The chemistry of this site is mixed. Greasy residues (Pro182, Leu183, Ile189, Phe218, Ile225) sit beside charged ones (Asp181, Lys186, Glu222), and much of the surface is loop, where exposed backbone can hydrogen-bond. A binder has to cover the nonpolar patches without leaving the charges and backbone unanswered. The target is an MPN domain-containing protein from Eubacterium sp., and the binder is an 84-residue minibinder.

Target sequence: MGVKDWAKENQPYYKCLEHGQETLTDAELLAVLLKYGAKGKSCVELADEVMAVCGDKGIVSLGCATKEKLLSIKGMGESKTVTMLCISEIVNRYCREKIRSDKVMDDPSIIANYYMNEYRFYDQEVLSLICLDTKNKLIAKVNISKGSLNSSTFYIPDILKTALSYSAAGVVLMHNHPSGDPLPSKADISATLDFKKACECIKIAMLDHIVLGDNCYFSMKEAHILDGE

Starting binder sequence: MDGLRALVRMATRAEIDNDFSPGEERALRRAFLVALRQAQAGRIDLAELRRAFADLAAEMGPDSRPKVRGLLRAFRRFDRRERQ

This is the structural model for those sequences.
């Protein structure tokens, strides 16, 4: 029996038990969750590859994990992939819970902080619709499209259909700029004003459009872009 | 901090209401981004702001665009207040 080989795969596990989780490296933390490696790879080596495929910021890059990225790693099967995806979602939920879940979504900073971590590592623009009830509480957040905002990615009838399907009383548009600069383009502003007019026609309150950057946001409401015109 | 938010709004309006060369646009967006990040962090780094707004002023030159002049005047007032 290979007791030494057994102990190699479990070294991070026993290190955590004897010395606490704060003593583990990022790779060791993930290695415990992966449990074992793959052919020709230790679980620590596999953990390093998981972080690398997700980005260049170590364990923080796990926030960008996708099924496709994780399955691309030799030695990552469905079970290990599901584990990593669930860990990423647990972190997202924890970050959201630091903002009380019953909080009214009427402040741009609350909305931006609630979603910032989810959007931090997207490598393209993702347009989302936030649907709110009459008390400005969250009904749903729906990803509408990917890519730069234009007539095909910002198609007002589809956005309104989504809002109506959730019985939204109010809506907030949200998207990210992968560049980190949240200043909206003239096209972003023009599209938003058209959408605001469409919402007014069907009595849905178009409350804001929030652009997410690198630990910052831009609110069209705060900038007085939406103040009637 | 209210002064910094005002600078952010004025920079936004200058960008929206005007067309700029690529160099002018880059300088304006940099001044905007510096001001925005400081406002949202709740802190002021006056040296950083001075660099960004000096670069903006240099890039714009003797620009007759009212909103750019207004922005630069607003920054000079903000800078004087924050030095005390």
């Amino acid at each position: 029996m290979g007791v030494k080989d057994w102990a190699k795969e479990n070294q991070p596990y026993y290190k955590c038990l004897e010395h606490g989780q704060e003593t583990l490296t990022d790779a060791e933390l993930l290695a415990v969750l992966l449990k074992y490696g793959a052919k020709g790879k230790s679980c620590v080596e596999l953990a390093d590859e998981v972080m690398a495929v997700c980005g260049d910021k170590g364990i923080v890059s796990l926030g960008c994990a996708t099924k496709e990225k994780l399955l691309s790693i030799k030695g990552m099967g469905e079970s290990k992939t599901v584990t990593m995806l669930c860990i990423s979602e647990i972190v997202n939920r924890y970050c959201r819970e630091k903002i009380r879940s019953d909080k009214v979504m009427d402040d741009p900073s609350i909305i931006a902080n609630y979603y910032m971590n989810e959007y931090r590592f997207y490598d393209q623009e993702v347009l989302s619709l936030i649907c709110l009830d009459t008390k400005n509480k969250l009904i749903a957040k729906v990803n509408i499209s990917k890519g730069s905002l234009n007539s095909s990615t910002f198609y007002i009838p589809d956005i309104l259909k989504t809002a109506l399907s959730y019985s939204a009383a109010g809506v907030v548009l949200m998207h990210n700029h992968p560049s980190g600069d949240p200043l909206p383009s003239k096209a972003d502003i023009s599209a938003t004003l058209d959408f605001k007019k469409a919402c007014e026609c069907i009595k849905i309150a178009m409350l804001d459009h929030i652009v997410l950057g690198d630990n910052c946001y831009f609110s069209m409401k705060e900038a007085h872009i939406l103040d009637g015109e | 901090m209210d002064g910094l938010r005002a600078l952010v709004r004025m920079a936004t309006r200058a960008e929206i209401d005007n067309d700029f060369s690529p160099g002018e646009e880059r300088a304006l967006r940099r001044a905007f981004l510096v001001a925005l990040r400081q406002a949202q962090a709740g802190r002021i780094d006056l040296a950083e702001l001075r660099r960004a707004f000096a670069d903006l002023a240099a890039e714009m030159g003797p620009d007759s665009r009212p909103k750019v002049r207004g922005l630069l005047r607003a920054f000079r007032r903000f800078d004087r207040r924050e030095r005390q």

The binder meets the site with its first two helices and the loop between them. At the start, binder Ile16 lay against target Ile189 and Ile225, binder Asp19 formed a salt bridge with target Lys186, and binder Arg29 formed another with target Asp181. Substitutions were made one at a time, each on the best design so far, called the template here. All structures and binding changes below are a model's predictions; none was measured in an experiment.

## Variant 1: E15F

E15F, on the binder's first helix, was predicted to stabilize the complex, and it became the template. Glu15 had rested against target Leu183. Phe15 kept that contact and also reached target Ser185. A likely reason is that a large nonpolar ring suits the leucine better than a charged carboxylate does.

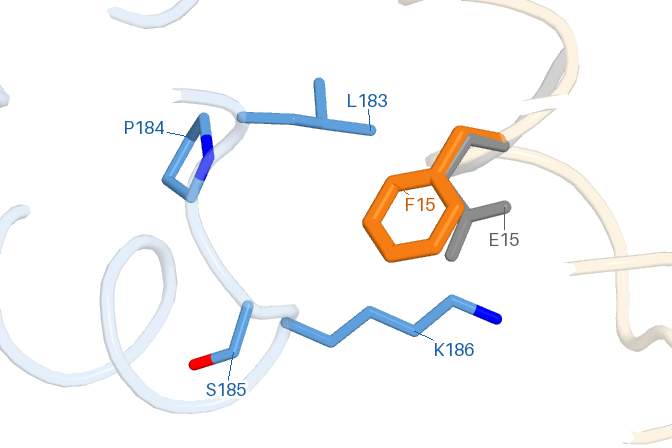
E15F, with the old binder side chain in gray, the new one in orange, and target residues Leu183, Pro184, Ser185 and Lys186 in blue. Here and below, any dashes link polar atoms that lie close in one sampled model; the text goes by what most predictions agree on, which may be fewer bonds.

## Variant 2: L36A

L36A, on the second helix, was predicted to destabilize the complex strongly, so the template stayed as it was. Leu36 had covered target Pro182 and Cys216. With alanine, the model could not place the binder reliably, so there are no new contacts to interpret. Alanine's much smaller nonpolar surface probably left that patch poorly covered.

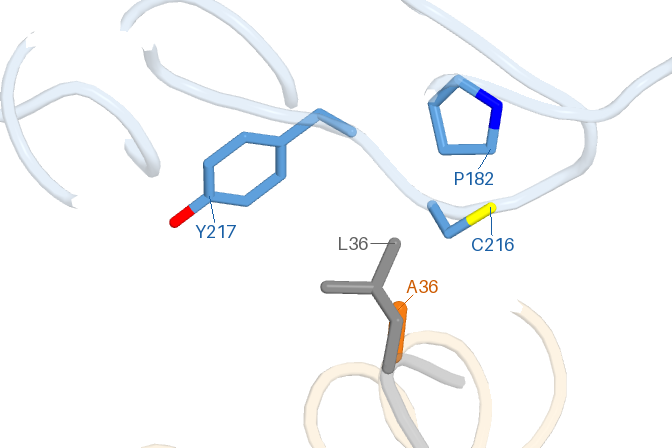
L36A, shown with target residues Pro182, Cys216 and Tyr217.

## Variant 3: R29W

R29W, near the start of the second helix, was predicted to be strongly destabilizing and was not kept. Arg29 had paired its positive charge with target Asp181 while lying along target Leu183. Tryptophan is large enough to touch the leucine but carries no charge to answer the aspartate, which may be why the model found no dependable pose.

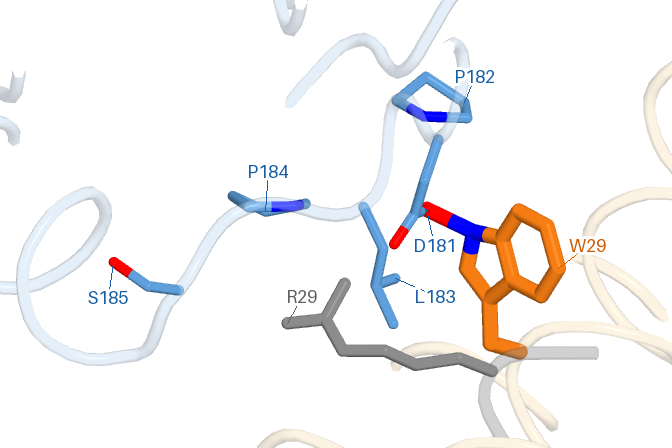
R29W, shown with target residues Asp181, Pro182, Leu183, Pro184 and Ser185.

## Variant 4: F32Y

F32Y, one helical turn after Arg29, was also predicted to destabilize the complex by a large margin, and the template did not change. Phe32 had touched target Pro182, Leu183 and Phe218. Tyr32 held on to Leu183 and Phe218 but lost Pro182. One missing contact seems too little to account for so large a drop, and the cause remains unclear.

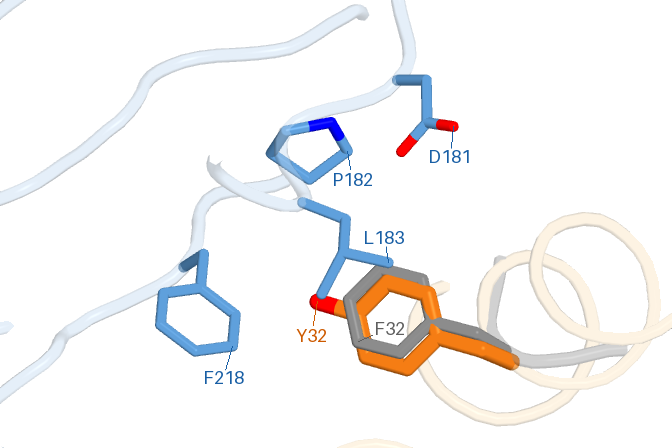
F32Y, shown with target residues Asp181, Pro182, Leu183 and Phe218.

## Variant 5: T12N

T12N, on the first helix, was predicted to destabilize the complex and was set aside. Thr12 had rested against target Phe218. Asn12 gave up that contact for a hydrogen bond to the backbone of target Ala223. Elsewhere, binder Arg29 lost its salt bridge with target Asp181 and bonded to the backbone of target Pro184 instead, while binder Phe15 came away from target Leu183. The more polar asparagine was probably a poorer neighbor for the phenylalanine, and its new hydrogen bond did not make up the difference.

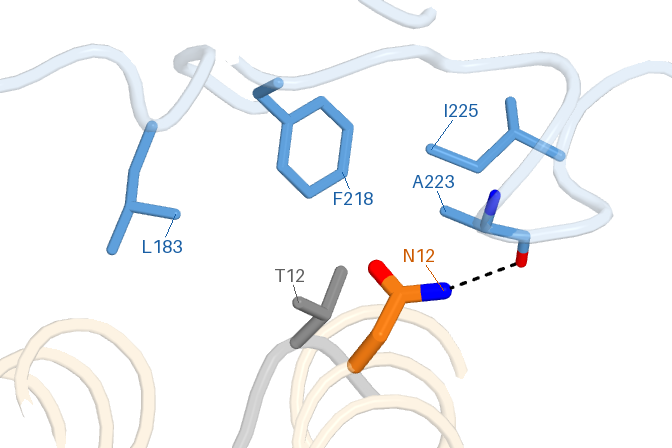
T12N, shown with target residues Leu183, Phe218, Ala223 and Ile225.

## Variant 6: F15L

F15L returned to the position changed in the first variant and was predicted to destabilize the complex, so Phe15 stayed. Leu15 still met target Leu183 but no longer reached Ser185. Both side chains are nonpolar, so greasiness alone does not seem to be enough here; the larger, aromatic side chain appears to matter too.

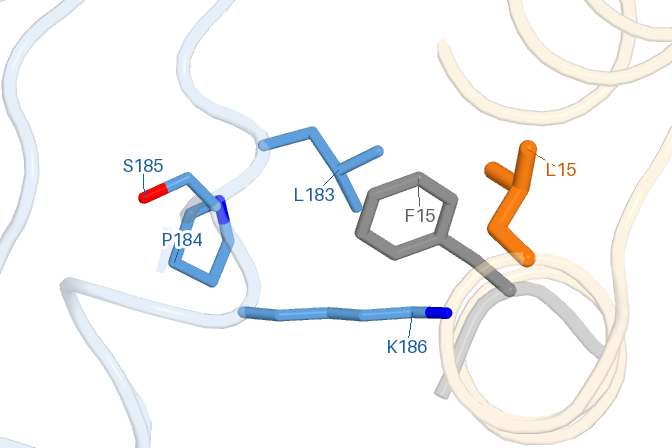
F15L, shown with target residues Leu183, Pro184, Ser185 and Lys186.

## Variant 7: Q40N

Q40N, further along the second helix, was predicted to stabilize the complex and became the new template. Gln40 had hydrogen-bonded to the backbone of target Tyr217 and lain against that residue. Asn40 did both and also touched target Cys216. The substitution kept the amide and shortened the side chain by one carbon, which may fit this spot more closely. Some neighboring contacts shifted as well: binder Val8 gained target Phe218, while binder Ile16 lost Ile225.

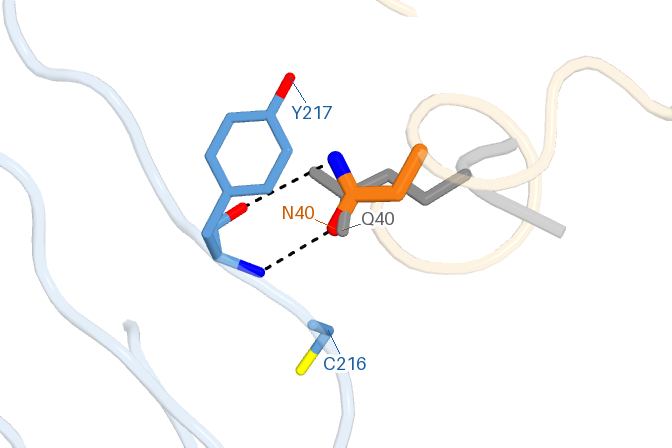
Q40N, shown with target residues Cys216 and Tyr217.

## Variant 8: L33M

L33M, on the second helix, was predicted to leave the stability of the complex about where it was, and the template was retained. Leu33 had touched target Asp181; Met33 touched Asp181 and Pro182. Swapping one nonpolar side chain for another of similar size changed little, and the extra contact brought no clear benefit.

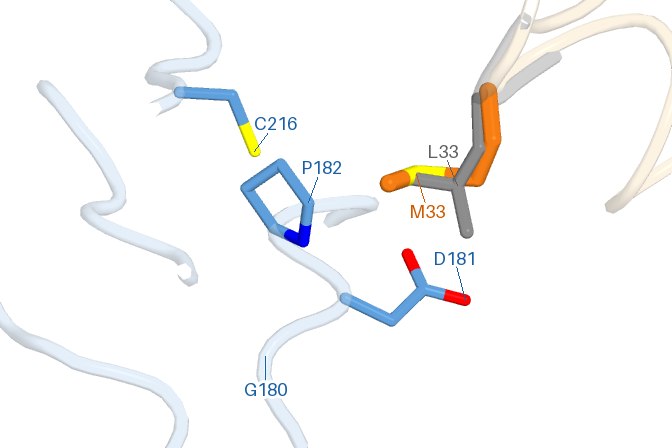
L33M, shown with target residues Gly180, Asp181, Pro182 and Cys216.

## Variant 9: R29E

R29E reversed the charge at position 29 and was predicted to destabilize the complex strongly, so Arg29 stayed. Glu29 still lay against target Leu183, but the salt bridge with target Asp181 had become a negative charge facing another negative charge. Repulsion between the two is the likely reason.

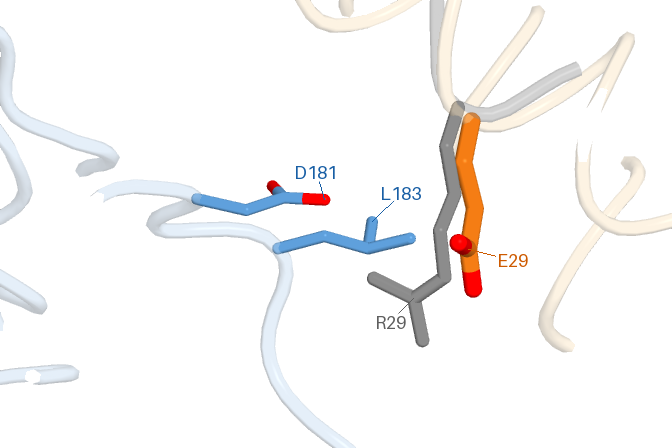
R29E, shown with target residues Asp181 and Leu183.

## Variant 10: N40D

N40D replaced the recently introduced asparagine with aspartate and was predicted to be strongly destabilizing; Asn40 was kept. Asn40 had touched target Cys216 and Tyr217 and hydrogen-bonded to the backbone of Tyr217. No trustworthy pose emerged for Asp40. The two side chains are nearly the same size, so the likely culprit is the swap of a neutral amide for a negative charge.

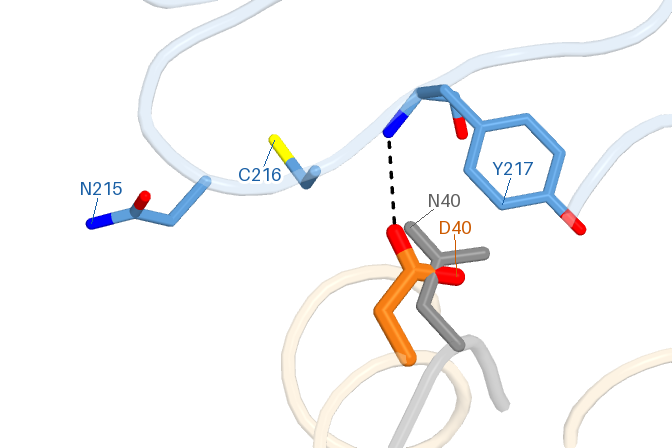
N40D, shown with target residues Asn215, Cys216 and Tyr217.

## Variant 11: F15Y

F15Y, back on the first helix, was predicted to make almost no difference to stability, and the template stayed the same. Phe15 had rested on target Leu183, whereas Tyr15 lay against target Lys186. Binder Thr12 and Ile16 gained contact with target Ile225, while binder Leu36 lost Pro182 and Tyr217. Tyrosine keeps the aromatic ring, which may be why it was tolerated.

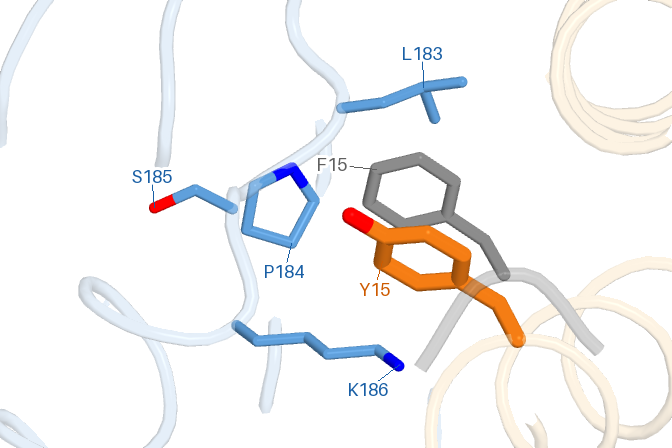
F15Y, shown with target residues Leu183, Pro184, Ser185 and Lys186.

## Variant 12: F32E

F32E put a charged side chain at position 32 and was predicted to stabilize the complex, so it was carried forward. Phe32 had covered target Leu183 and Phe218; Glu32 kept only Leu183. Other contacts moved too. The backbone of binder Phe15 now hydrogen-bonded to target Lys186, and binder Thr12 reached target Ile225, but binder Arg29 no longer paired with target Asp181. These contacts do not explain the gain, nor why glutamate did well where tyrosine had done badly on an earlier template.

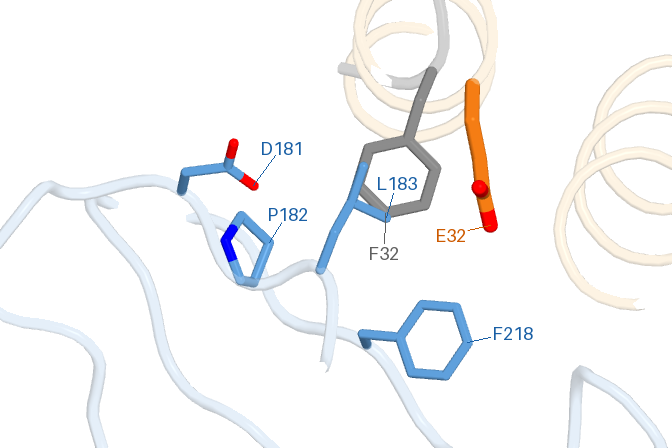
F32E, shown with target residues Asp181, Pro182, Leu183 and Phe218.

## Variant 13: R29F

R29F was predicted to destabilize the complex strongly and was dropped. In this template Arg29 lay along target Leu183 and hydrogen-bonded to the backbone of target Pro184. Phenylalanine could offer the leucine a nonpolar surface, but its side chain cannot form that hydrogen bond and has no charge. The model did not arrive at a convincing pose, in keeping with a need for arginine's polar end.

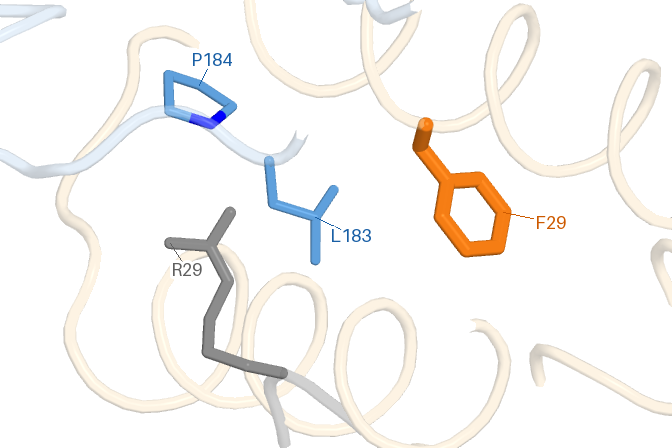
R29F, with the variant laid onto the earlier design's pose, shown with target residues Leu183 and Pro184.

## Variant 14: L33V

L33V was predicted to have little effect on stability, so Leu33 remained. Leu33 had touched target Asp181, Pro182 and Leu183. The smaller Val33 kept the proline and leucine but lost the aspartate, while binder Leu36 gained contact with Pro182. As with methionine, another nonpolar side chain was accepted here.

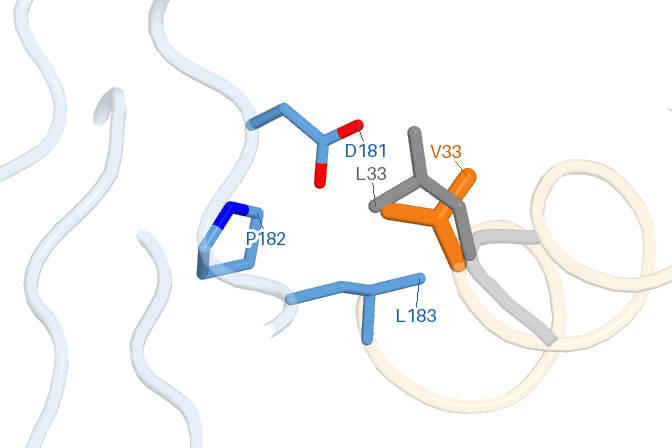
L33V, shown with target residues Asp181, Pro182 and Leu183.

## Variant 15: L36M

L36M was predicted to destabilize the complex, leaving the template unchanged. Leu36 had touched only target Phe218, whereas Met36 touched Pro182, Cys216, Tyr217 and Phe218. More contacts came with a weaker prediction, so the contact pattern does not explain this result.

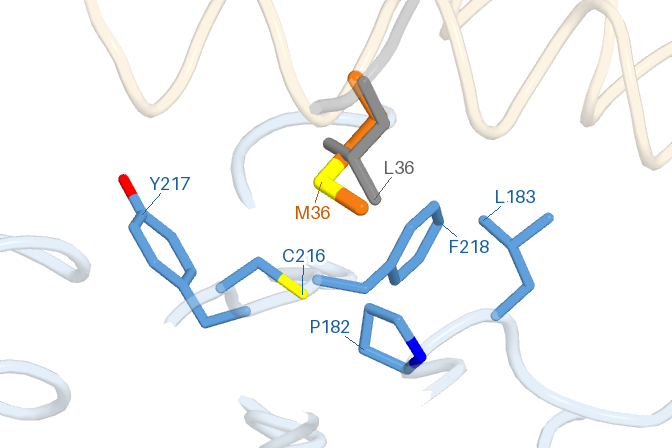
L36M, shown with target residues Pro182, Leu183, Cys216, Tyr217 and Phe218.

## The final design

The best design carries E15F, Q40N and F32E. It was predicted to form a far more stable complex than the starting binder, and the model was confident in its interface.

Final binder sequence: MDGLRALVRMATRAFIDNDFSPGEERALRRAELVALRQANAGRIDLAELRRAFADLAAEMGPDSRPKVRGLLRAFRRFDRRERQ

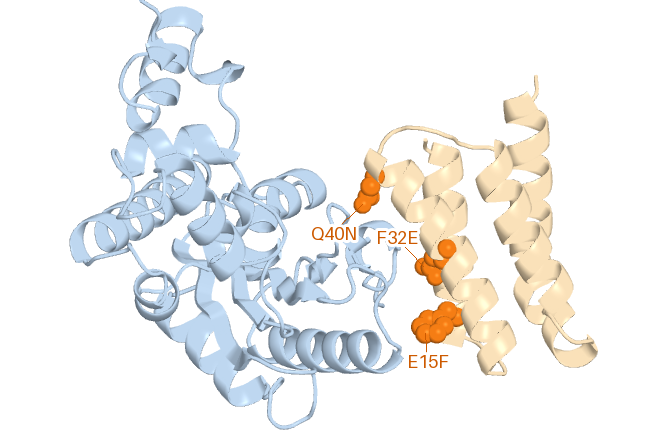
The whole final complex, with the target in pale blue, the binder in pale orange, and the side chains that differ from the start as orange spheres.

## What this target wants from a binder

The predictions favor an aromatic side chain at binder position 15, near target Leu183, Ser185 and Lys186. Phenylalanine and tyrosine scored alike, while glutamate and leucine did less well.

Position 29 calls for arginine. Its partner shifted between target Asp181 and the backbone of Pro184, but tryptophan, phenylalanine and glutamate were all predicted to be much worse. Avoid losing the positive charge here, and above all avoid reversing it.

Position 36 favors leucine: alanine was far worse and methionine moderately so. Position 33 is more forgiving, since leucine, methionine and valine came out about equal; polar side chains were not tried there.

At position 40, a short neutral amide suits the backbone of target Tyr217. Asparagine was favored over glutamine, and aspartate should be avoided. At position 12, threonine beside target Phe218 was favored over asparagine.

Position 32 calls for caution. Glutamate was favored over phenylalanine and tyrosine was not, but the contacts do not say why, so this is better treated as a result for this design than as a general rule.

Binder Ile16, against target Ile189 and Ile225, and binder Asp19, paired with target Lys186, were never varied. Their contacts look sensible, but how much they matter was not tested.